# Mutating a minibinder against a Corynebacterium HEPN domain

The target is a SAV-6107-like HEPN domain-containing protein from Corynebacterium, possibly one domain of a larger chain.

Target sequence: MSSVISATTGTVMGAASHHGQGTKRVGSFLSAAESLLASASAHLGEGKCDLALEDAYRAALRVAGAVNASSPVIARRKRLPTSAWDKLSLTGEVGKGWAVQFKRYSALRGRVASGIVEHPPRADVVALLDLAYAFYDDAVFGPDGAAVA

Starting binder, 67 residues: VEELIKFLEYLDPDSLKKLLKIFKEEYKKFKKETAGKNSLETRQKRFKFLRIIRKLRELIQAYERRQ

This is the structural model for those sequences.
Amino acid sequence: MSSVISATTGTVMGAASHHGQGTKRVGSFLSAAESLLASASAHLGEGKCDLALEDAYRAALRVAGAVNASSPVIARRKRLPTSAWDKLSLTGEVGKGWAVQFKRYSALRGRVASGIVEHPPRADVVALLDLAYAFYDDAVFGPDGAAVA
Amino acid sequence: VEELIKFLEYLDPDSLKKLLKIFKEEYKKFKKETAGKNSLETRQKRFKFLRIIRKLRELIQAYERRQ
């Protein structure tokens, strides 16, 4: 049987420290996402669909970072996948749903970044940007959005 | 929207809490009025509400941590 005194003291201090850092990281992720969403919208308005696509995808990654940083499931795991989408899938069924939708854009992003696709279709960029805005909405205002913000 | 966000930093916590309640209710109403409208324009308007709401929560939390 383990000593209660040692485990209790160490656990309380460690948990408080990590929680405080997680809160600051969530804010940083959401601020980055906001900047990327604004930039993506501006690029789309200028007809720069390649730049809009990249910024929209990166904004979604930042929102995922915020969700992952606030997740107790992620905080408890000793080993984590390196992919933000795989981490997001571990947070629950809602996170998995978002991850599946955004992963579908990974191939298009890769083709645009490599130059294979010089001009992604505007409709695909609009759909991705709309999806990224919806993800941000859910993270900030959804049923448990206050916990993420 | 950017001008309003900058002004929020000068407000006292009680004013911030009142504004948060107001903006949350207005956002809920806007979402009902635009239900089923999934245009990018509608999402961008929702985004403006959400930026204000997030800033208000941030400022309130910052004041509470200073206590």

The site is mainly helical. The binder's third helix lies against target residues Leu30, Glu34, Leu37, Asp130, Tyr133, Tyr136 and Val140, while its second helix meets Asp137 and Phe141. This surface mixes nonpolar side chains with acidic ones.

All structures and binding changes here come from computation, not experiment. Each candidate carries one binder mutation and is compared with the running best, initially the starting binder.

## Arg43Met

Binder Arg43, in helix 3, forms a salt bridge with target Asp130 and lies against Tyr133 and Ala134. What is the effect of Arg43Met on binding?

Prediction: Negative. Methionine touches target Val126, Leu129, Asp130 and Tyr133, but this packing probably cannot repay the lost charge pair.

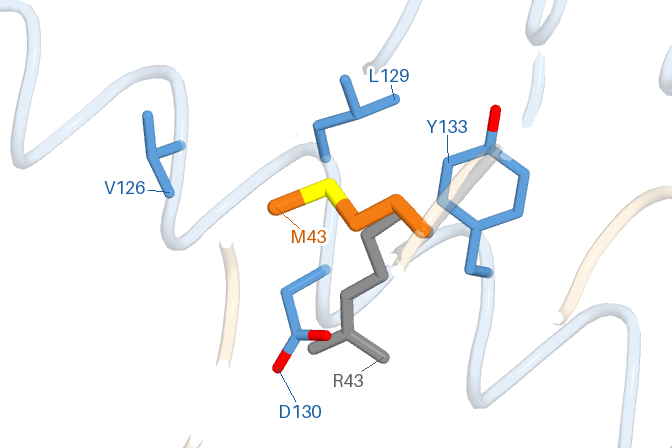
Arg43Met near target Val126, Leu129, Asp130 and Tyr133, with the old binder overlaid on the new pose, the old side chain gray, the new one orange and target residues blue. Each close-up shows one of several predicted models, with close polar atoms joined by dashes; the discussion ignores those that don't recur across predictions.

## Tyr27Trp

Binder Tyr27, in helix 2, hydrogen-bonds to target Asp137 and rests on Phe141. What verdict would you give Tyr27Trp?

Prediction: Unfavourable; binding goes down. The model finds no reliable placement for the binder. The larger ring system may fit poorly here.

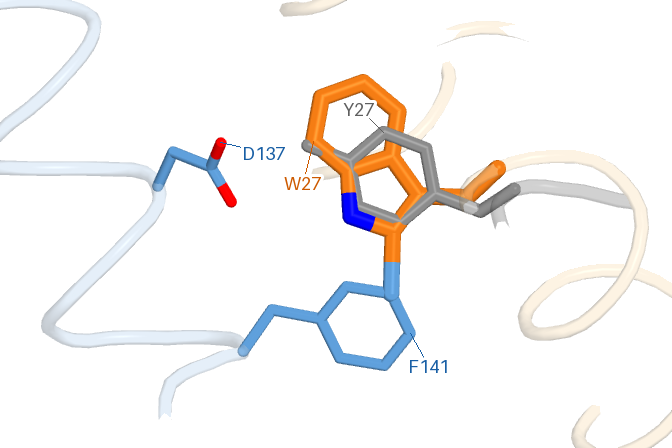
Tyr27Trp with target Asp137 and Phe141.

## Arg54Met

Binder Arg54, in helix 3, packs against target Leu30 and Val140, hydrogen-bonds to Ser31 and forms a salt bridge with Glu34. Does Arg54Met push affinity up or down?

Prediction: Down, sharply, and the pose is uncertain. Methionine can mimic arginine's nonpolar stem, but likely leaves Ser31 and Glu34 without their polar partner.

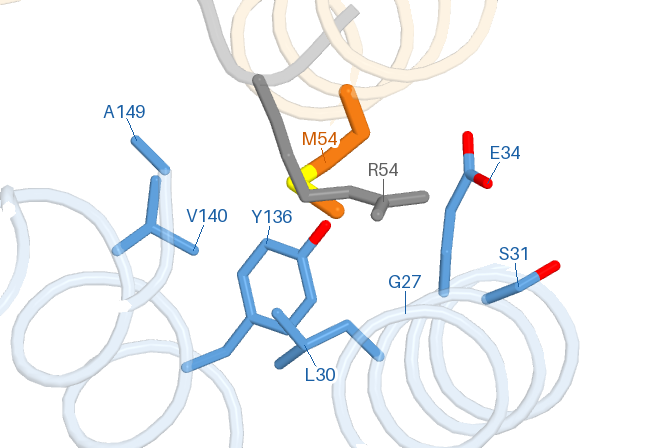
Arg54Met among target residues including Leu30, Ser31, Glu34 and Val140.

## Arg54Lys

Lysine retains the positive charge with which binder Arg54 meets target Glu34. Which direction does binding move with Arg54Lys?

Prediction: Downward, though less than with methionine, and again without a dependable pose. Charge seems to help, but reaching both Ser31 and Glu34 may take arginine's longer, branched tip.

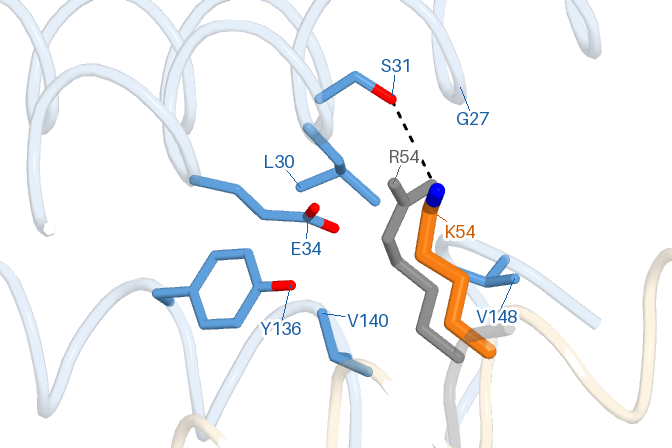
Arg54Lys among target residues including Leu30, Ser31, Glu34 and Val140.

## Tyr27Phe

Phenylalanine keeps the ring that binder Tyr27 sets against target Phe141 and drops the hydroxyl that bonds to Asp137. How is binding affected by Tyr27Phe?

Prediction: Negatively, with no trustworthy pose. A rigid ring beside an acidic group may be a poor fit without its hydroxyl.

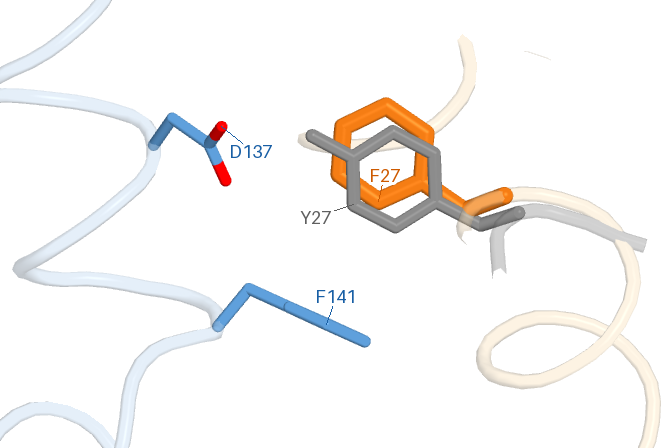
Tyr27Phe with target Asp137 and Phe141.

## Leu40Gln

Binder Leu40, early in helix 3, contacts target Val126, Leu129, Asp130 and Tyr133. What effect does Leu40Gln have on binding?

Prediction: Negative. The binder shifts, and glutamine only grazes target Ser41 and Gly45. Binder Asn38 gains a hydrogen bond to Asp130, but binder Gln44 loses its hold on Ser41 and Tyr133. The largely nonpolar patch probably suits leucine better than an amide.

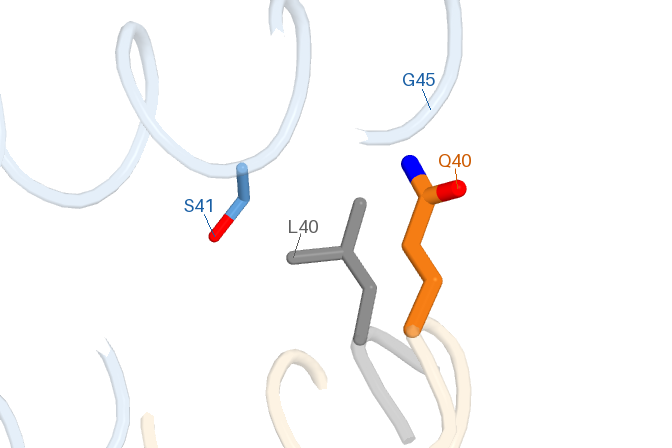
Leu40Gln near target Ser41 and Gly45, with the old binder overlaid on the new pose.

## Arg46His

Binder Arg46, in helix 3, makes only glancing contact with target Asp137. What is your verdict on Arg46His?

Prediction: Strongly unfavourable; binding drops steeply and the binder's placement is unclear. So light a contact does not explain this. Arginine may offer longer-range attraction to the acidic surface, or support the binder's own helix.

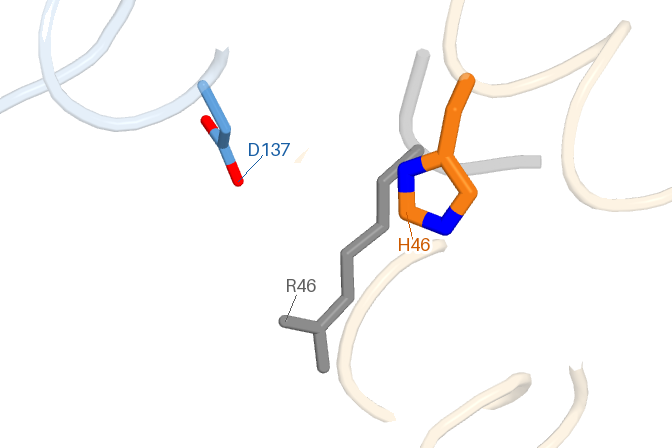
Arg46His with target Asp137.

## Gln44Leu

Binder Gln44, in helix 3, hydrogen-bonds to target Ser41 and leans on Tyr133. Would you expect Gln44Leu to raise or lower affinity?

Prediction: Neither, it seems. Leucine just brushes Tyr133, and binder Leu40 loses contact with Leu129 and Tyr133. The bond to Ser41 appears dispensable. With no clear gain, Gln44 stays.

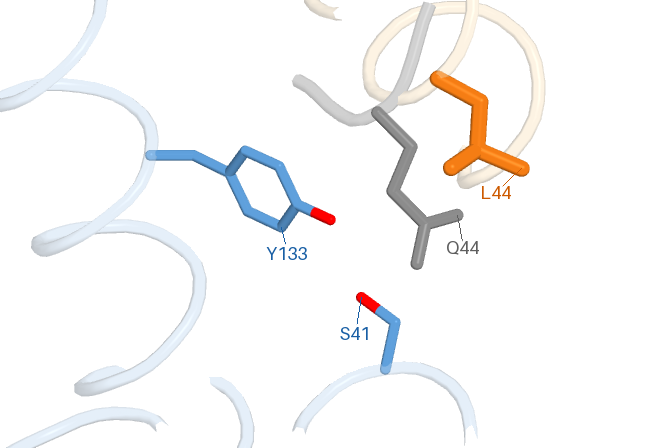
Gln44Leu with target Ser41 and Tyr133.

## Leu50Phe

Binder Leu50, midway along helix 3, nestles among target Tyr136, Asp137, Val140 and Phe141. Which way does binding move with Leu50Phe?

Prediction: Far downward, and no convincing pose emerges. Phenylalanine is also hydrophobic, so the likely problem is fitting a broad, rigid ring into leucine's space.

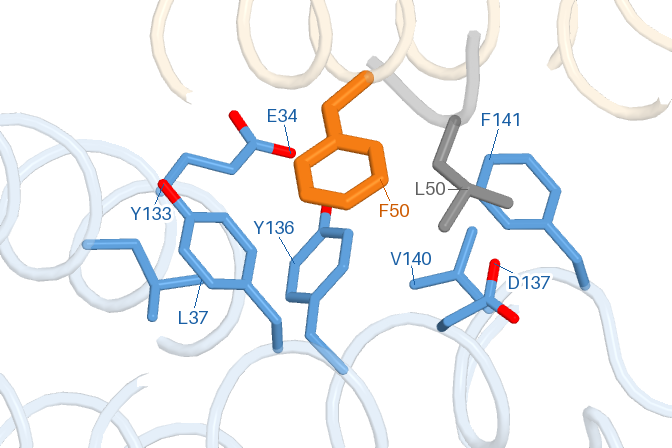
Leu50Phe among target residues including Tyr136, Asp137, Val140 and Phe141.

## Tyr27Met

Methionine puts a flexible chain where binder Tyr27 touches target Asp137 and Phe141. How does Tyr27Met affect binding?

Prediction: It doesn't, really. Methionine still packs against Phe141, and binder Arg51 gains a salt bridge with target Glu34. The tyrosine's hydrogen bond is therefore not essential, perhaps because methionine adapts where the substituted rings cannot. The running best keeps Tyr27.

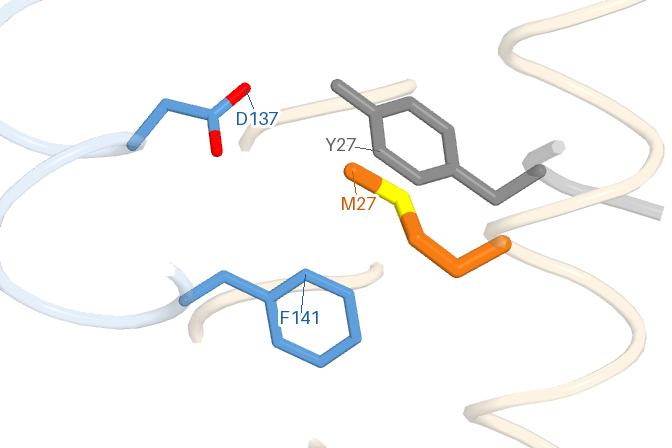
Tyr27Met with target Asp137 and Phe141.

## Leu50His

Histidine brings a small polar ring to binder Leu50's place among target Tyr136, Asp137, Val140 and Phe141. What does Leu50His do to binding?

Prediction: Negative, strongly so, with the pose left unresolved. Both the flat shape and the polarity probably disagree with this mostly nonpolar spot.

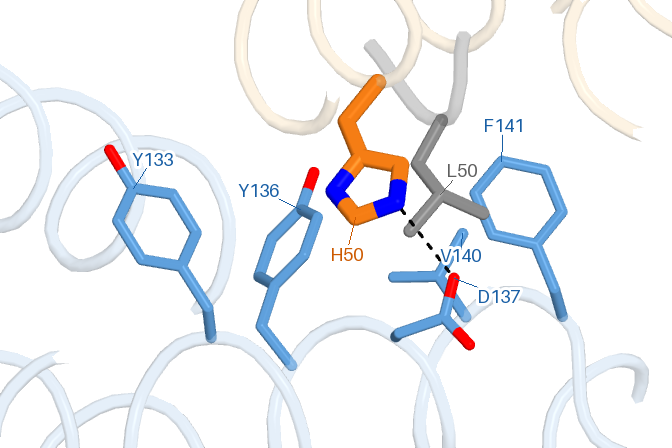
Leu50His among target residues including Tyr136, Asp137, Val140 and Phe141.

## Arg43Lys

Lysine offers a slimmer positive side chain where binder Arg43 pairs with target Asp130 and touches Tyr133 and Ala134. What verdict does Arg43Lys deserve?

Prediction: Highly favourable; binding rises greatly, and this candidate becomes the running best. Lysine keeps the salt bridge and gives up the packing. The binder shifts, bringing its Gln61 and Arg65 onto target Thr23 and Gly20, while its Leu40 and Gln44 lose contacts. The smaller tip may let helix 3 settle along more of the target.

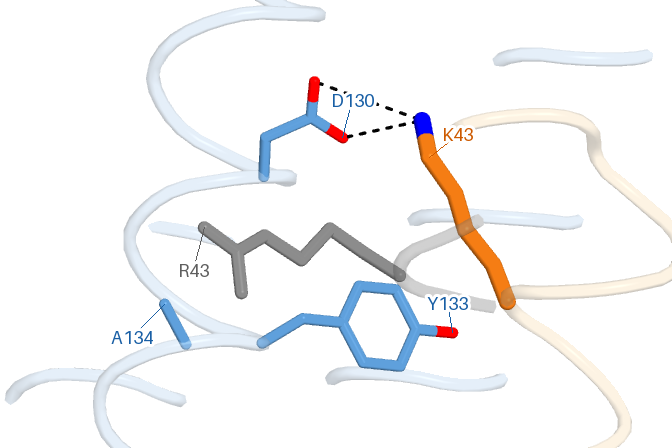
Arg43Lys with target Asp130, Tyr133 and Ala134.

## Lys24Trp

Binder Lys24, in helix 2, lies against target Phe141. Does Lys24Trp send affinity up or down?

Prediction: Up. Tryptophan keeps the Phe141 contact and extends to target Gly145 and Ala146. Its broad ring likely covers this nonpolar surface better than lysine does. Trp24 joins Lys43 in the running best.

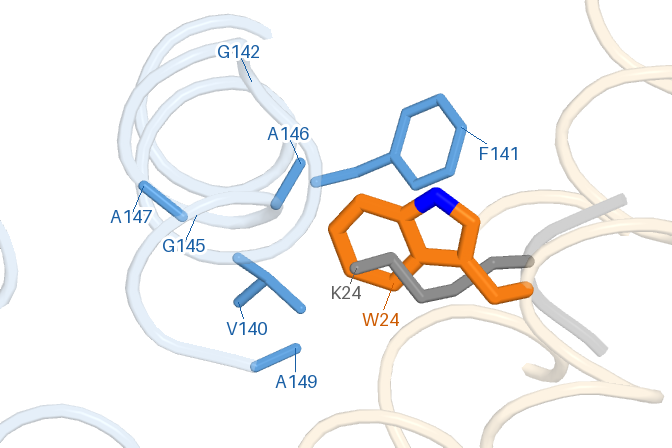
Lys24Trp among target residues including Phe141, Gly145 and Ala146.

## Arg54Leu

In the running best, binder Arg54 contacts target Leu30, Ser31 and Val140 and retains its salt bridge with Glu34. In which direction does Arg54Leu take binding?

Prediction: Steeply downward, with no credible pose. As with methionine, a purely nonpolar side chain apparently cannot replace the pairing with Glu34.

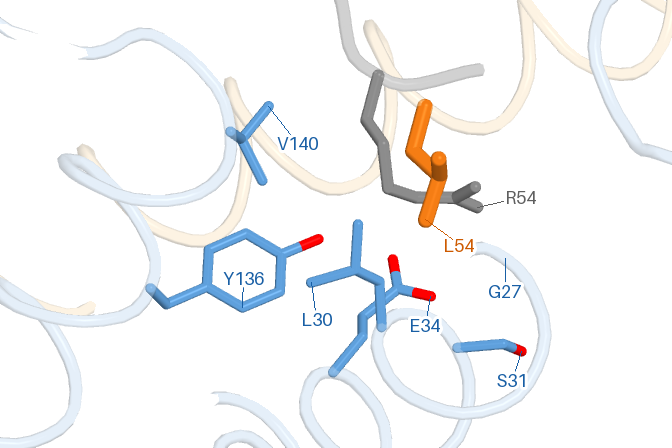
Arg54Leu among target residues including Leu30, Ser31, Glu34 and Val140.

## Leu50Tyr

Binder Leu50 now sits against target Tyr136, Asp137 and Val140. How does binding respond to Leu50Tyr?

Prediction: Very negatively, and the model cannot place the binder with confidence. Tyrosine follows phenylalanine and histidine, suggesting that rings fit poorly here whatever their polarity.

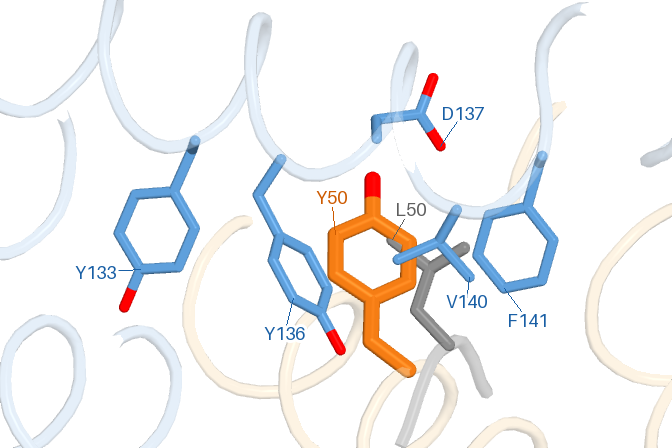
Leu50Tyr among target residues including Tyr136, Asp137 and Val140.

## Tyr27His

Binder Tyr27 still hydrogen-bonds to target Asp137, and packs against both it and Phe141. What is the effect of Tyr27His on binding?

Prediction: Strongly negative. Histidine makes no stable contact with the target. The pose shifts, and binder Lys28 and Lys31 lose Phe141, although binder Leu50 regains it. Histidine may be too short to reach Asp137 and too polar to pack as methionine does.

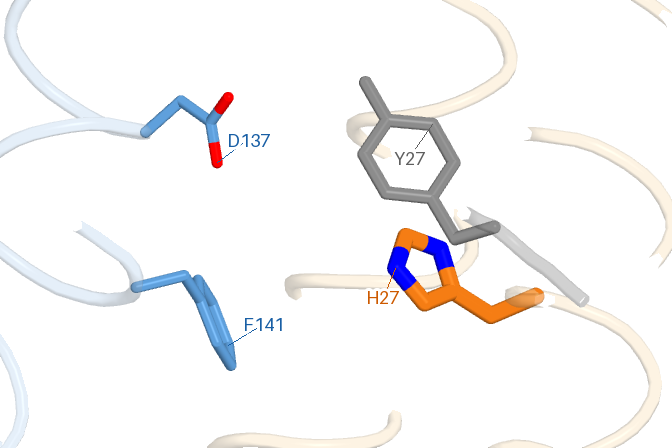
Tyr27His with target Asp137 and Phe141.

## Lys43Glu

Binder Lys43 forms a salt bridge with target Asp130, and glutamate reverses its charge. How would you judge Lys43Glu?

Prediction: Very unfavourable; binding falls sharply and the pose is in doubt. An attraction to Asp130 presumably becomes a repulsion.

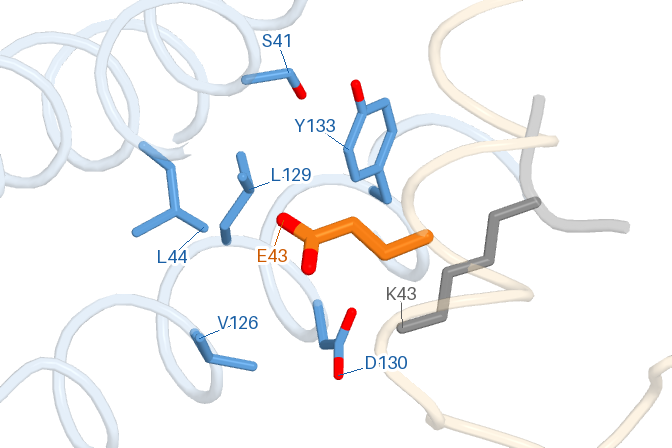
Lys43Glu among target residues including Leu129, Asp130 and Tyr133.

## Arg57Gln

Binder Arg57, in helix 3, hydrogen-bonds to the backbone of target Val140 and touches Val148. Does Arg57Gln move affinity up or down?

Prediction: Up, making this candidate the running best. Glutamine keeps the backbone bond, which needs no charge, and packs against target Met13. As the pose shifts, binder Trp24 reaches target Thr11, and binder Gln61 touches Met13 and hydrogen-bonds to Ser17. The shorter side chain may make room for this early stretch of the target chain.

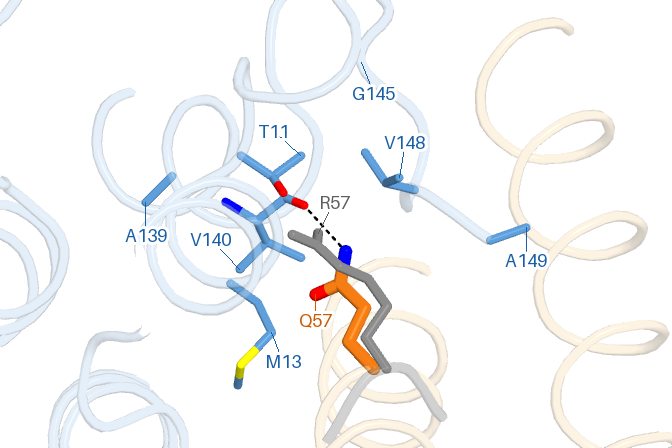
Arg57Gln among target residues including Thr11, Met13, Val140 and Val148.

## Lys24Trp/Arg43Lys/Arg57Gln

The best design overall carries these three mutations. It is predicted to bind far better than the starting binder, and its interface is modelled with confidence.

Final sequence: VEELIKFLEYLDPDSLKKLLKIFWEEYKKFKKETAGKNSLETKQKRFKFLRIIRKLQELIQAYERRQ

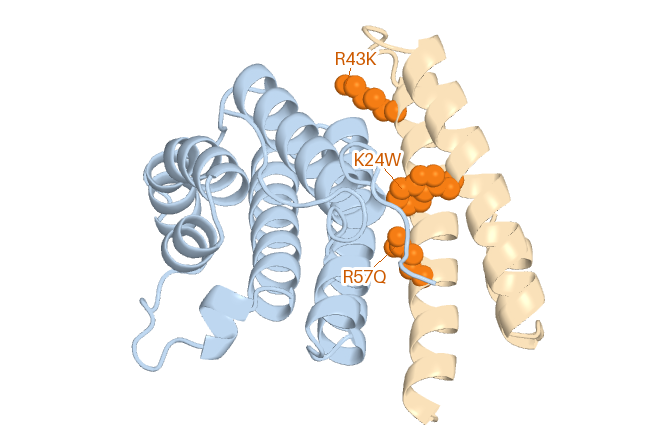
The whole final complex, with the target pale blue, the binder pale orange and the side chains that differ from the start as orange spheres.

## What this target wants from a binder

The predictions favour positive side chains opposite the target's acids, chosen for shape as well as charge. Binder position 43 does best with lysine facing Asp130, whereas position 54 does best with arginine facing Glu34. Binder Lys31 also pairs with Asp137, though it goes untested.

For packing, they favour binder Leu50 against target Tyr136 and Val140, and Trp24 on Phe141. Binder Phe47, also untested, lies against Glu34, Leu37, Tyr133 and Tyr136. Position 27 prefers tyrosine, with methionine comparable in the starting binder. Glutamine at 57 keeps the bond to Val140's backbone and meets Met13, while binder Gln61 and Arg65 extend the interface to Ser17, Thr23 and Lys24.

The predictions argue against rings at binder position 50, rings other than tyrosine at 27, and neutral or acidic replacements at 43. They also disfavour giving up Arg54, making Leu40 polar, or changing Arg46 to histidine, however minor its contact looks.